# Changing a minibinder for a Caulobacter MarR regulator

The target is a MarR family transcriptional regulator from Caulobacter.

Target sequence: MPVAPDRRLIFLLNAGHRRVQRWLEVKMAAKGGLTAAQSGVLFYLSEHDGALIGEAADALDLAPSAMTGLIDRMTKVELVERRADPKDGRAMRLHLTDKGRAAREEAKAGLQGIKAQLTEGFSDDEIDVVARWLASLQTKFPKGDAL

Starting minibinder: GKEELFFDVYSEFMDKVEEVLPKYGEDVGTYTFKELKELAKTNPKVKAVYDYFLKLIEKYGLEEQYNKIN

The predicted pose of the binder on its target:
């Protein structure tokens, strides 16, 4: 029998996300490496050095308290550091340490194989469509409209 | 195989830890496995989940796979 694509998109999106997330967690645990969340912080700060904790939390879609705990643990192992905002001494900005930059490069190298796995079996044009669709979801489901 | 079974057992462990973490914003995905083991030393609910995880490792003979993350 020919197999038509399953179009239960909400189910597929949730199941695919959960599988990739758990797969990466197991792989990184086996390597003694960073979590996906830690890697996300390192990548974000490499492009947005000096970001506020709130900005990083929004970018990674983490609750503020989860982000604070993550940053505390990453600071303890010297991957990131906090510095007072020069314009507002009560605001703290996040910076990569030298160790954090080295860890970021290691995470980047590990990500290349994962990127290849994600796209295997699909053309560049097909992946472009998928990427545009996934990116559009934030516009289609604005946070304020759910209330 | 045993790698696939270990994947399922580990995933159950993470799901159960997430259920017992405090609601006020802890996210299980922000912890390394080493950090979860440390948490189990001081959090009785996490310890119970961790102990059950270890029982499944023994039950299914997954010690080799577990040693790769321990």
């Amino acid at each position: 029998m020919p197999v038509a694509p399953d179009r239960r998109l909400i189910f597929l999106l949730n199941a695919g996300h959960r599988r990739v997330q758990r797969w990466l967690e197991v792989k990184m645990a086996a390597k003694g490496g960073l979590t996906a969340a830690q890697s996300g912080v390192l990548f974000y700060l490499s492009e947005h050095d000096g970001a506020l904790i709130g900005e990083a939390a929004d970018a990674l879609d983490l609750a503020p308290s989860a982000m604070t705990g993550l940053i505390d643990r990453m600071t303890k192992v010297e991957l990131v550091e906090r510095r007072a905002d020069p314009k507002d001494g009560r605001a703290m900005r996040l910076h990569l340490t030298d160790k954090g930059r080295a860890a970021r490069e290691e995470a980047k190298a590990g990500l290349q194989g994962i990127k290849a796995q994600l796209t295997e079996g699909f053309s560049d044009d097909e992946i472009d469509v998928v990427a545009r669709w996934l990116a559009s979801l934030q516009t289609k489901f604005p946070k304020g409209d759910a209330l | 195989g045993k790698e696939e079974l270990f994947f399922d057992v580990y995933s159950e462990f993470m799901d159960k830890v997430e259920e017992v973490l405090p609601k006020y914003g802890e996210d299980v995905g922000t912890y390394t496995f080493k950090e979860l083991k440390e948490l189990a030393k001081t959090n009785p609910k996490v310890k119970a989940v961790y102990d059950y995880f270890l029982k499944l490792i023994e039950k299914y003979g997954l010690e080799e796979q577990y040693n790769k993350i321990n």

All structures and effects on binding described here come from a prediction model, with nothing measured in a lab.

## 1. What does E26Y do?

This replacement swaps an acidic residue in a binder loop for an aromatic one. The model cannot reliably place the starting design on the target, so its residues, E26 included, have no known partners. Predicted affinity stays about the same. Y26 finds no lasting contact, and the starting design remains the current lead.

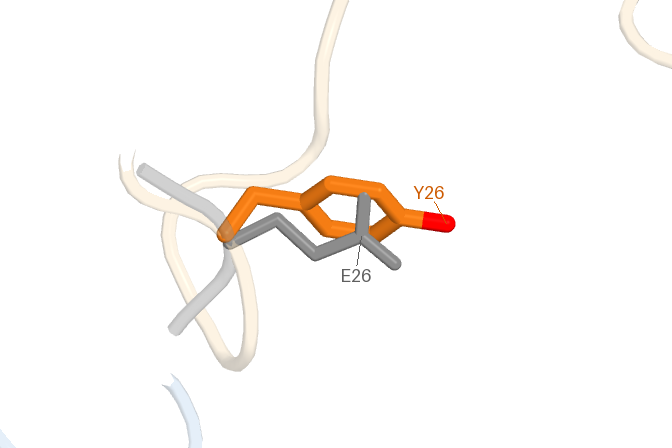
E26Y, with no target residue near enough to draw; close-ups show the old side chain in gray, the new one in orange and target residues in blue. Throughout, dashed lines are the polar contacts of just the one model drawn; some don't hold up in repeat predictions, and the text doesn't count them.

## 2. Does F7L make a difference?

F7L trades a ring in the binder's first helix for a smaller hydrophobic side chain. The mutant is about as likely to bind, by the model. Its placement is still uncertain, and the replacement is set aside.

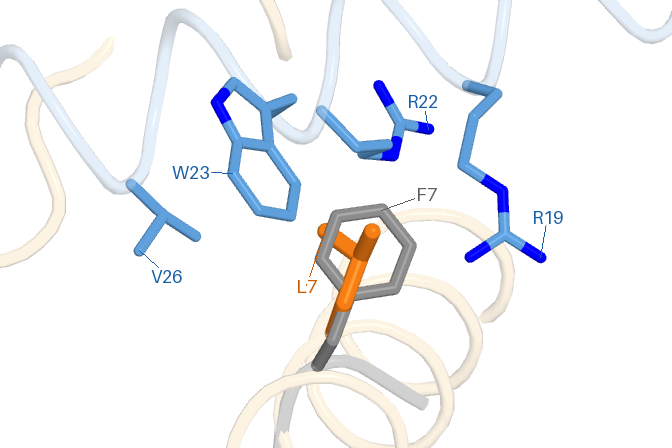
F7L beside target R19, R22, W23 and V26.

## 3. What about M14Y/Y24M?

These replacements exchange a methionine and a tyrosine within the binder's first helix. Predicted affinity hardly moves. With no dependable docking before or after, there are no contacts to interpret, and neither is kept.

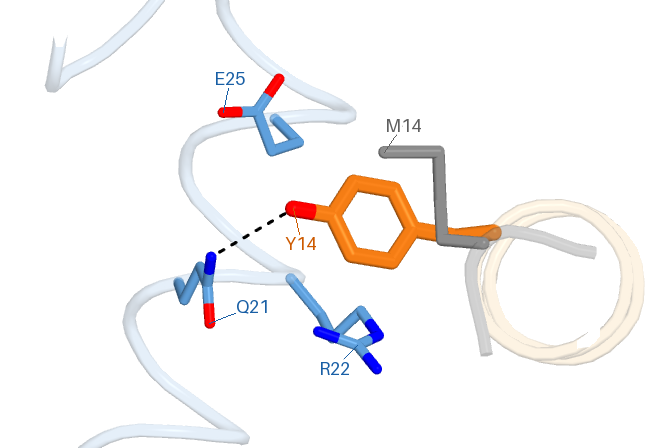
M14Y near target Q21, R22 and E25.

## 4. How does G29N fare?

G29N gives a flexible glycine in the binder's loop a polar side chain. The mutant is neither a better nor a poorer predicted binder. N29 rests against target Q21 and hydrogen bonds to both Q21 and R22, but these contacts do not earn it the lead.

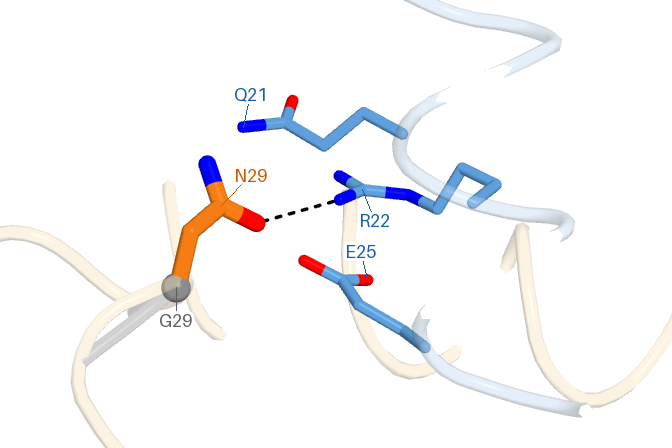
G29N with target Q21, R22 and E25.

## 5. What follows from Y31F?

Y31F removes a hydroxyl from the same binder loop while preserving the ring. The modelled chance of binding is essentially unchanged. F31 lies against target R73, which is apparently not enough in this background, so the starting design stays.

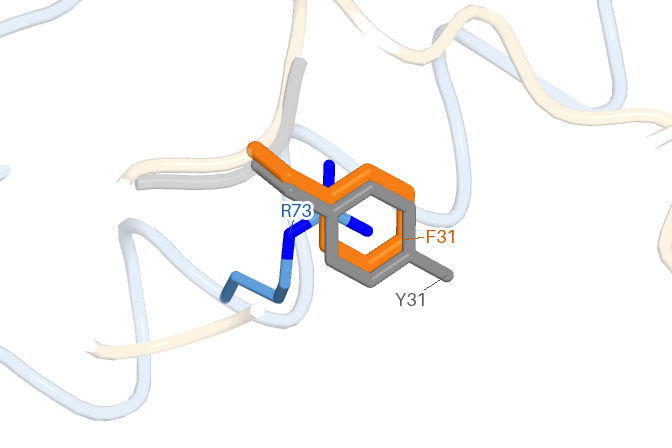
Y31F next to target R73.

## 6. How does the design respond to Y24E?

Here a negative charge replaces the aromatic ring at the end of the binder's first helix. Predicted affinity holds level, and the mutant is not adopted. Residue 24 hydrogen bonds to target S65 through the backbone, a contact that does not call for glutamate in particular.

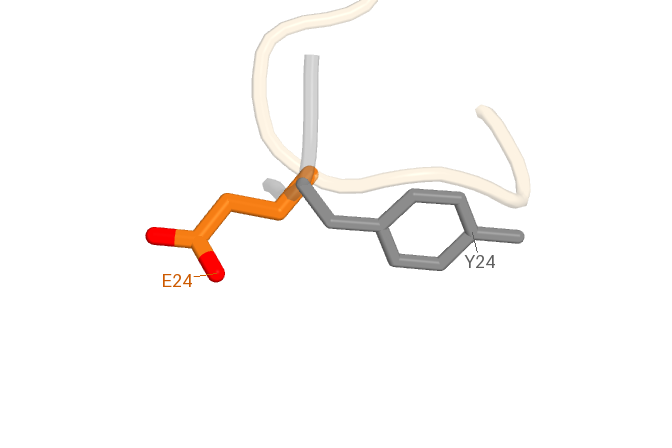
Y24E, with no target residue close enough to show.

## 7. What happens with Y10E/D27Q?

Y10E puts an acid in place of a ring in the binder's first helix, while D27Q removes a charge from its loop. The mutant is a poorer predicted binder and is dropped. It has no reliable placement either, so contacts cannot explain the decline or assign it to one replacement.

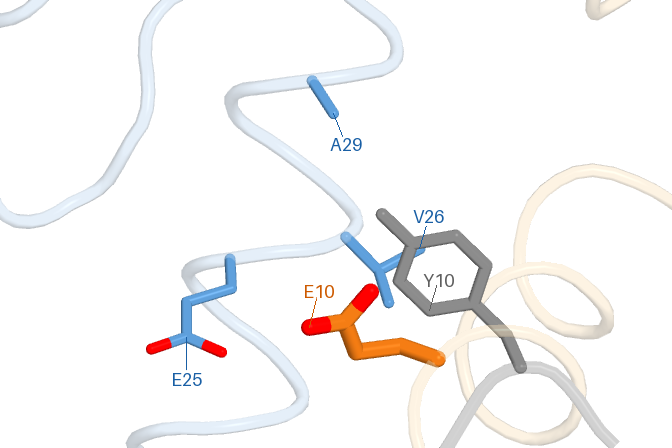
Y10E near target E25, V26 and A29.

## 8. What is the effect of G25Y?

G25Y places a bulky ring on the glycine at the start of the binder's loop. Predicted affinity falls, and the current lead stands. The docking remains unresolved, though glycine permits backbone shapes that tyrosine resists, and the loop may need one of them.

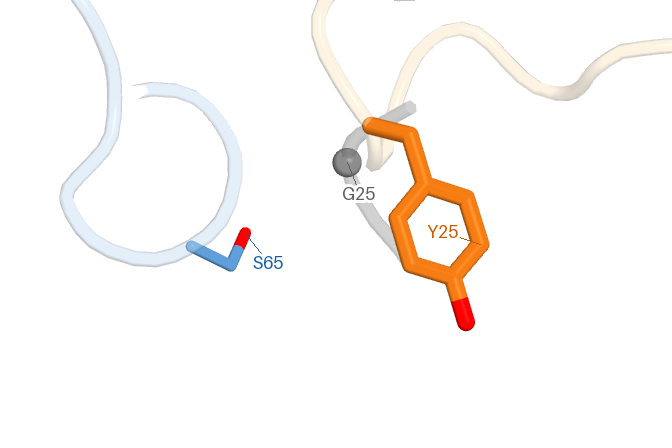
G25Y beside target S65.

## 9. Does D15N matter?

D15N neutralizes an acid in the binder's first helix with little change in shape. By the model, binding is about as likely as before, and the replacement is left out. The mutant settles into no trustworthy position, so it says little about the value of this charge.

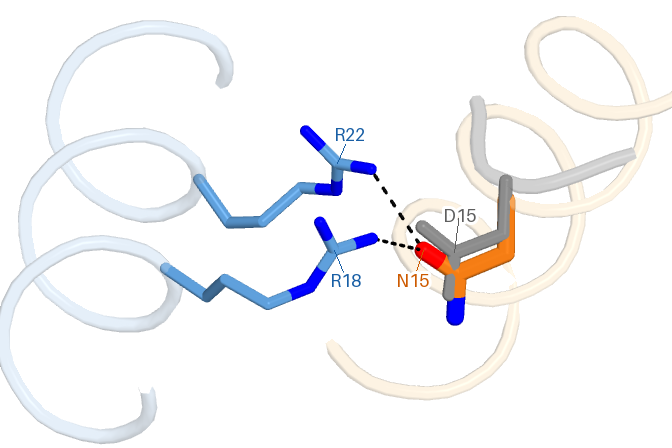
D15N with target R18 and R22.

## 10. What comes of V28A/G29N?

This mutant shrinks a valine in the binder's loop and revisits the neighboring asparagine; neither original residue has an established partner. It is a better predicted binder and becomes the current lead.

N29 hydrogen bonds to target Q21, while A28 has no persistent contact with the target. Since G29N alone changed little, V28A appears to matter, perhaps by letting the loop settle differently. Whether it would help without N29 is untested.

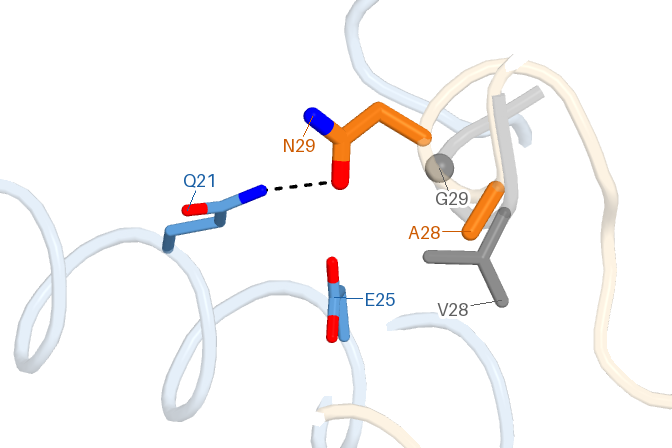
V28A/G29N near target Q21 and E25.

## 11. What does F7L do in this background?

In the current lead, binder F7 sits against target R19, R22 and W23. With F7L, predicted affinity rises, and the replacement is carried forward.

L7 keeps R22 and W23 but no longer reaches R19. Binder F6 now meets target V26, and binder Y10 leans on target R22 and hydrogen bonds to target E25. An unfavorable approach between binder E18 and target E25, both negative, disappears, although the salt bridge from binder E26 to target R73 goes too. The smaller leucine probably lets the helix seat more comfortably, a benefit that may not show until the loop is changed.

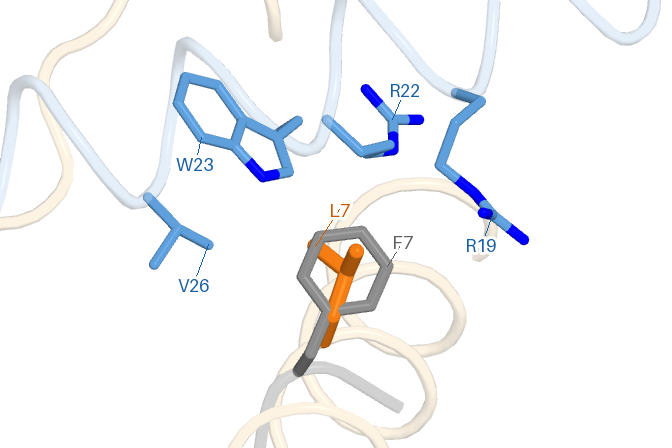
F7L among target R19, R22, W23 and V26.

## 12. And Y31F on the current lead?

Binder Y31 now both hydrogen bonds to target R73 and lies against it. Y31F takes away the hydroxyl, and the mutant is far more likely to bind, by the model. It takes over as the current lead.

F31 keeps the ring against R73, and binder E26 regains its salt bridge to that arginine. Plausibly the hydroxyl was competing with a better, charged partner. The same replacement did little in the starting design, so the gain seems to depend on the earlier changes.

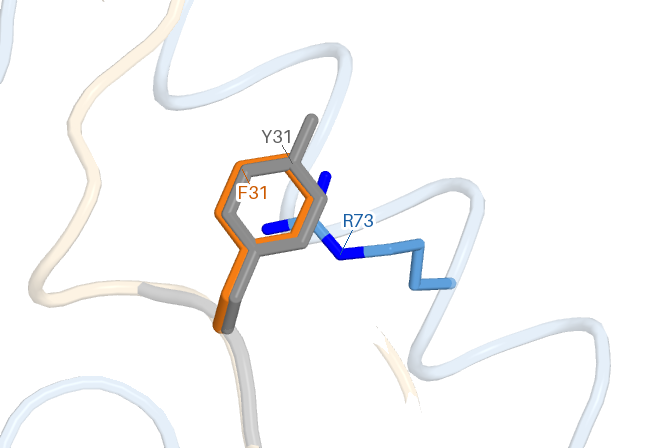
Y31F against target R73.

## 13. How does E18D/E26D turn out?

Binder E18 forms salt bridges with target R18 and R22, and binder E26 with target R73. E18D/E26D keeps both charges but shortens each side chain by a carbon. Predicted affinity falls sharply, and the pair is rejected.

D18 holds R22 but loses R18, while D26 loses R73 and only grazes target S65 and A66. The acids probably need glutamate's reach, though the loss cannot be divided between them.

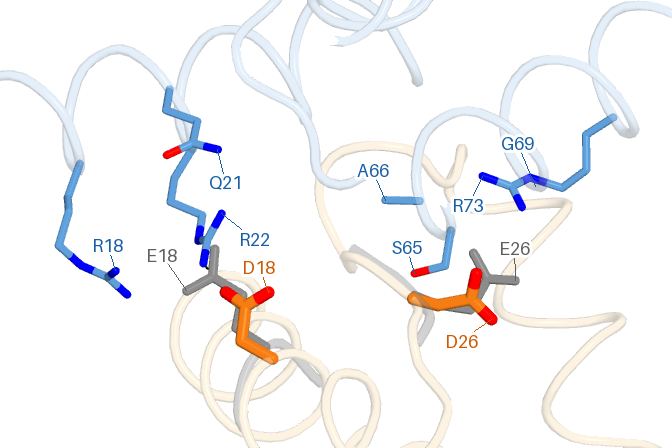
E18D/E26D with target R18, Q21, R22, S65, A66, G69 and R73.

## 14. What does L5A change?

L5A trims a leucine in the binder's first helix that has no consistent contact with the target. Predicted affinity is much the same. A5 also stays clear of the interface, which likely explains the indifference, and L5 is retained.

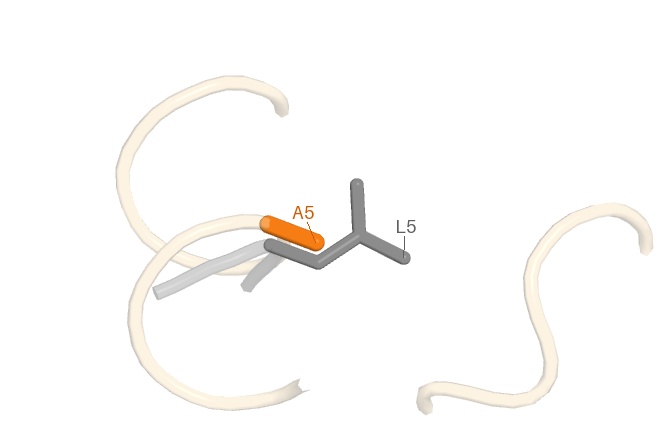
L5A, with no target residue within drawing range.

## 15. What does Y24E do now?

In the current lead, binder Y24 makes no regular contact with the target. The Y24E mutant is a far poorer predicted binder and is discarded.

E24 just brushes target S65, and binder N29 gains a hydrogen bond to target R22. However, binder G25 loses its backbone hydrogen bond to target A66, binder Y10 its hydrogen bond to target E25, and binder E18 its salt bridge to R22. The tyrosine may support the binder's own shape where helix meets loop. That could explain why removing it cost little in the starting design, which had no settled interface to disturb.

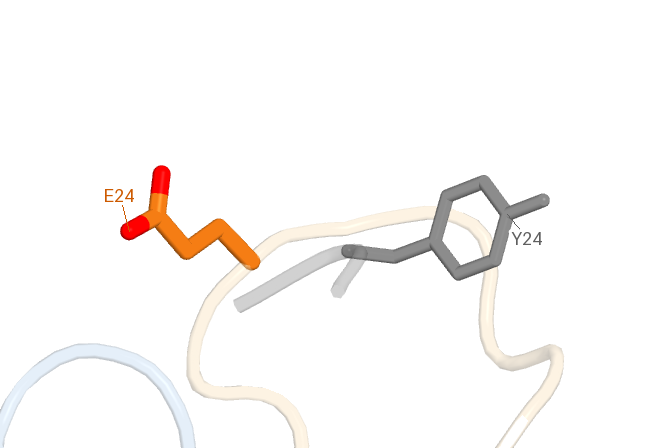
Y24E, with no target residue near enough to appear.

## 16. Where does F6Y/E26Y lead?

Binder F6 rests on target V26, and binder E26 pairs with target R73. F6Y/E26Y puts tyrosine at both positions. By the model, binding becomes much less likely, so neither replacement is kept.

Y6 still touches V26, but Y26 finds no stable partner, and binder G25 loses its backbone hydrogen bonds to target S65 and A66. A new salt bridge from binder D8 to target R19 does not compensate. Losing the R73 pairing is a plausible cause, one that would not register in the uncertainly docked starting design, but F6Y may contribute too.

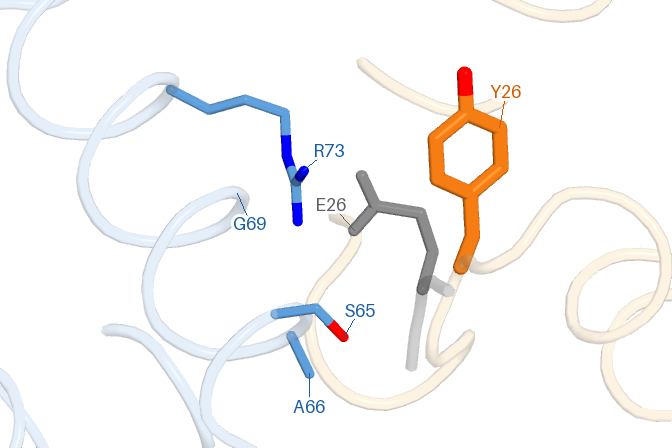
E26Y near target S65, A66, G69 and R73.

## 17. Does V49I have an effect?

V49I adds a carbon to a residue in the binder's third helix that does not engage the target. The mutant is a comparable predicted binder. I49 remains out of contact too, and the current lead keeps its valine.

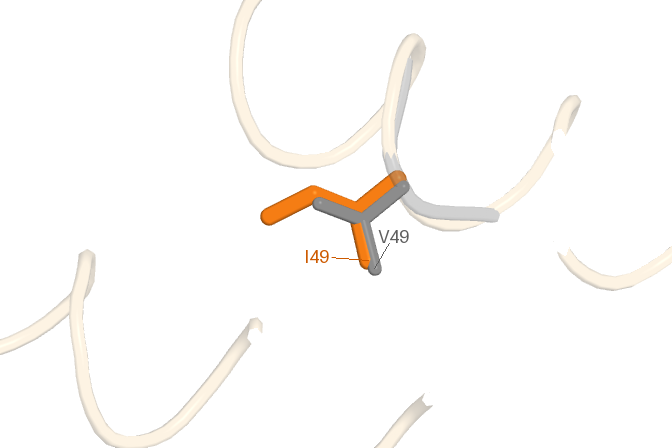
V49I, with no target residue close enough to draw.

## 18. What results from P22A?

Binder P22, late in the first helix, has no lasting target partner. P22A substitutes a residue that generally suits helices better, and predicted affinity stays roughly where it was. A22 makes no dependable contact, and a new hydrogen bond from binder N29 to target R22 brings no clear benefit. The proline stays.

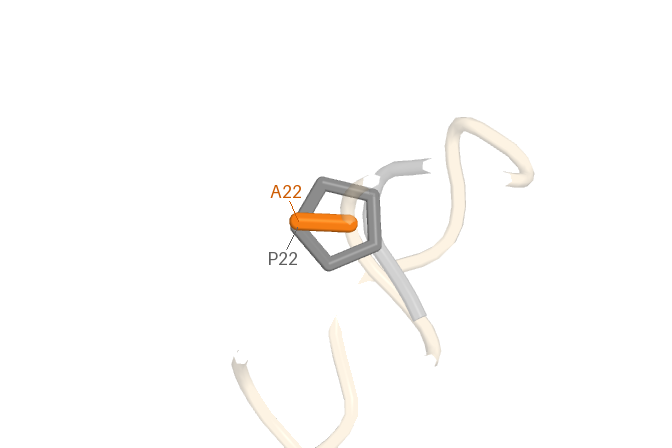
P22A, with no target residue in drawing range.

## What this target wants from a binder

The best design overall carries F7L/V28A/G29N/Y31F. It is a far better predicted binder than the starting design, and the model places it confidently.

Final sequence: GKEELFLDVYSEFMDKVEEVLPKYGEDANTFTFKELKELAKTNPKVKAVYDYFLKLIEKYGLEEQYNKIN

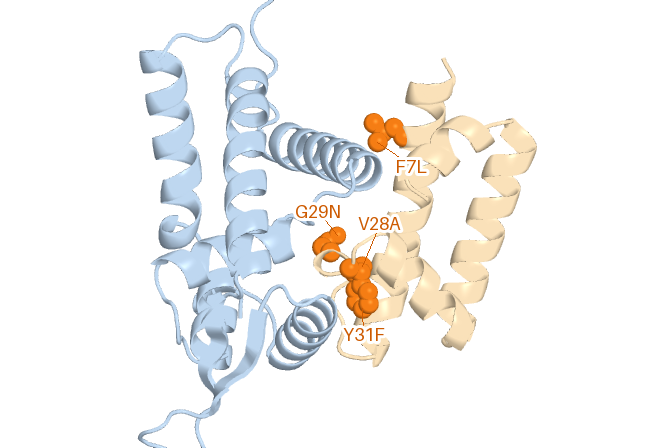
The final complex, with the target in pale blue, the binder in pale orange and side chains that differ from the start as orange spheres.

Along the binder's first helix, the predictions favor hydrophobic side chains next to acids. F6 covers target V26, and position 7, where leucine is preferred to phenylalanine, meets target R22 and W23. Binder Y10 lies across target R22, E25 and V26, while binder S11 and M14 also touch R22. The binder's D15 and E18 form salt bridges with target R18 and R22.

The other main anchor is target R73. The modelled interface surrounds it with binder acids E26 and E35, hydrogen bonds from T30, and a ring at position 31 that does best without a hydroxyl. In the same loop, the favored design has glycine at 25, whose backbone bonds to target S65 and A66, and a small residue at 28 alongside N29, which bonds to target Q21. Further contacts, never varied here, join binder T30 to target A37, L62 and L70, binder T32 to target T35, and binder I69 to target A29 and A30.

The predictions argue against shortening the glutamates at 18 and 26 together, the F6Y/E26Y and Y10E/D27Q pairs, bulk at 25, and an acid in place of Y24, even though that tyrosine has no regular target contact. They also favor revisiting neutral replacements once a design docks consistently, since F7L and Y31F help only then.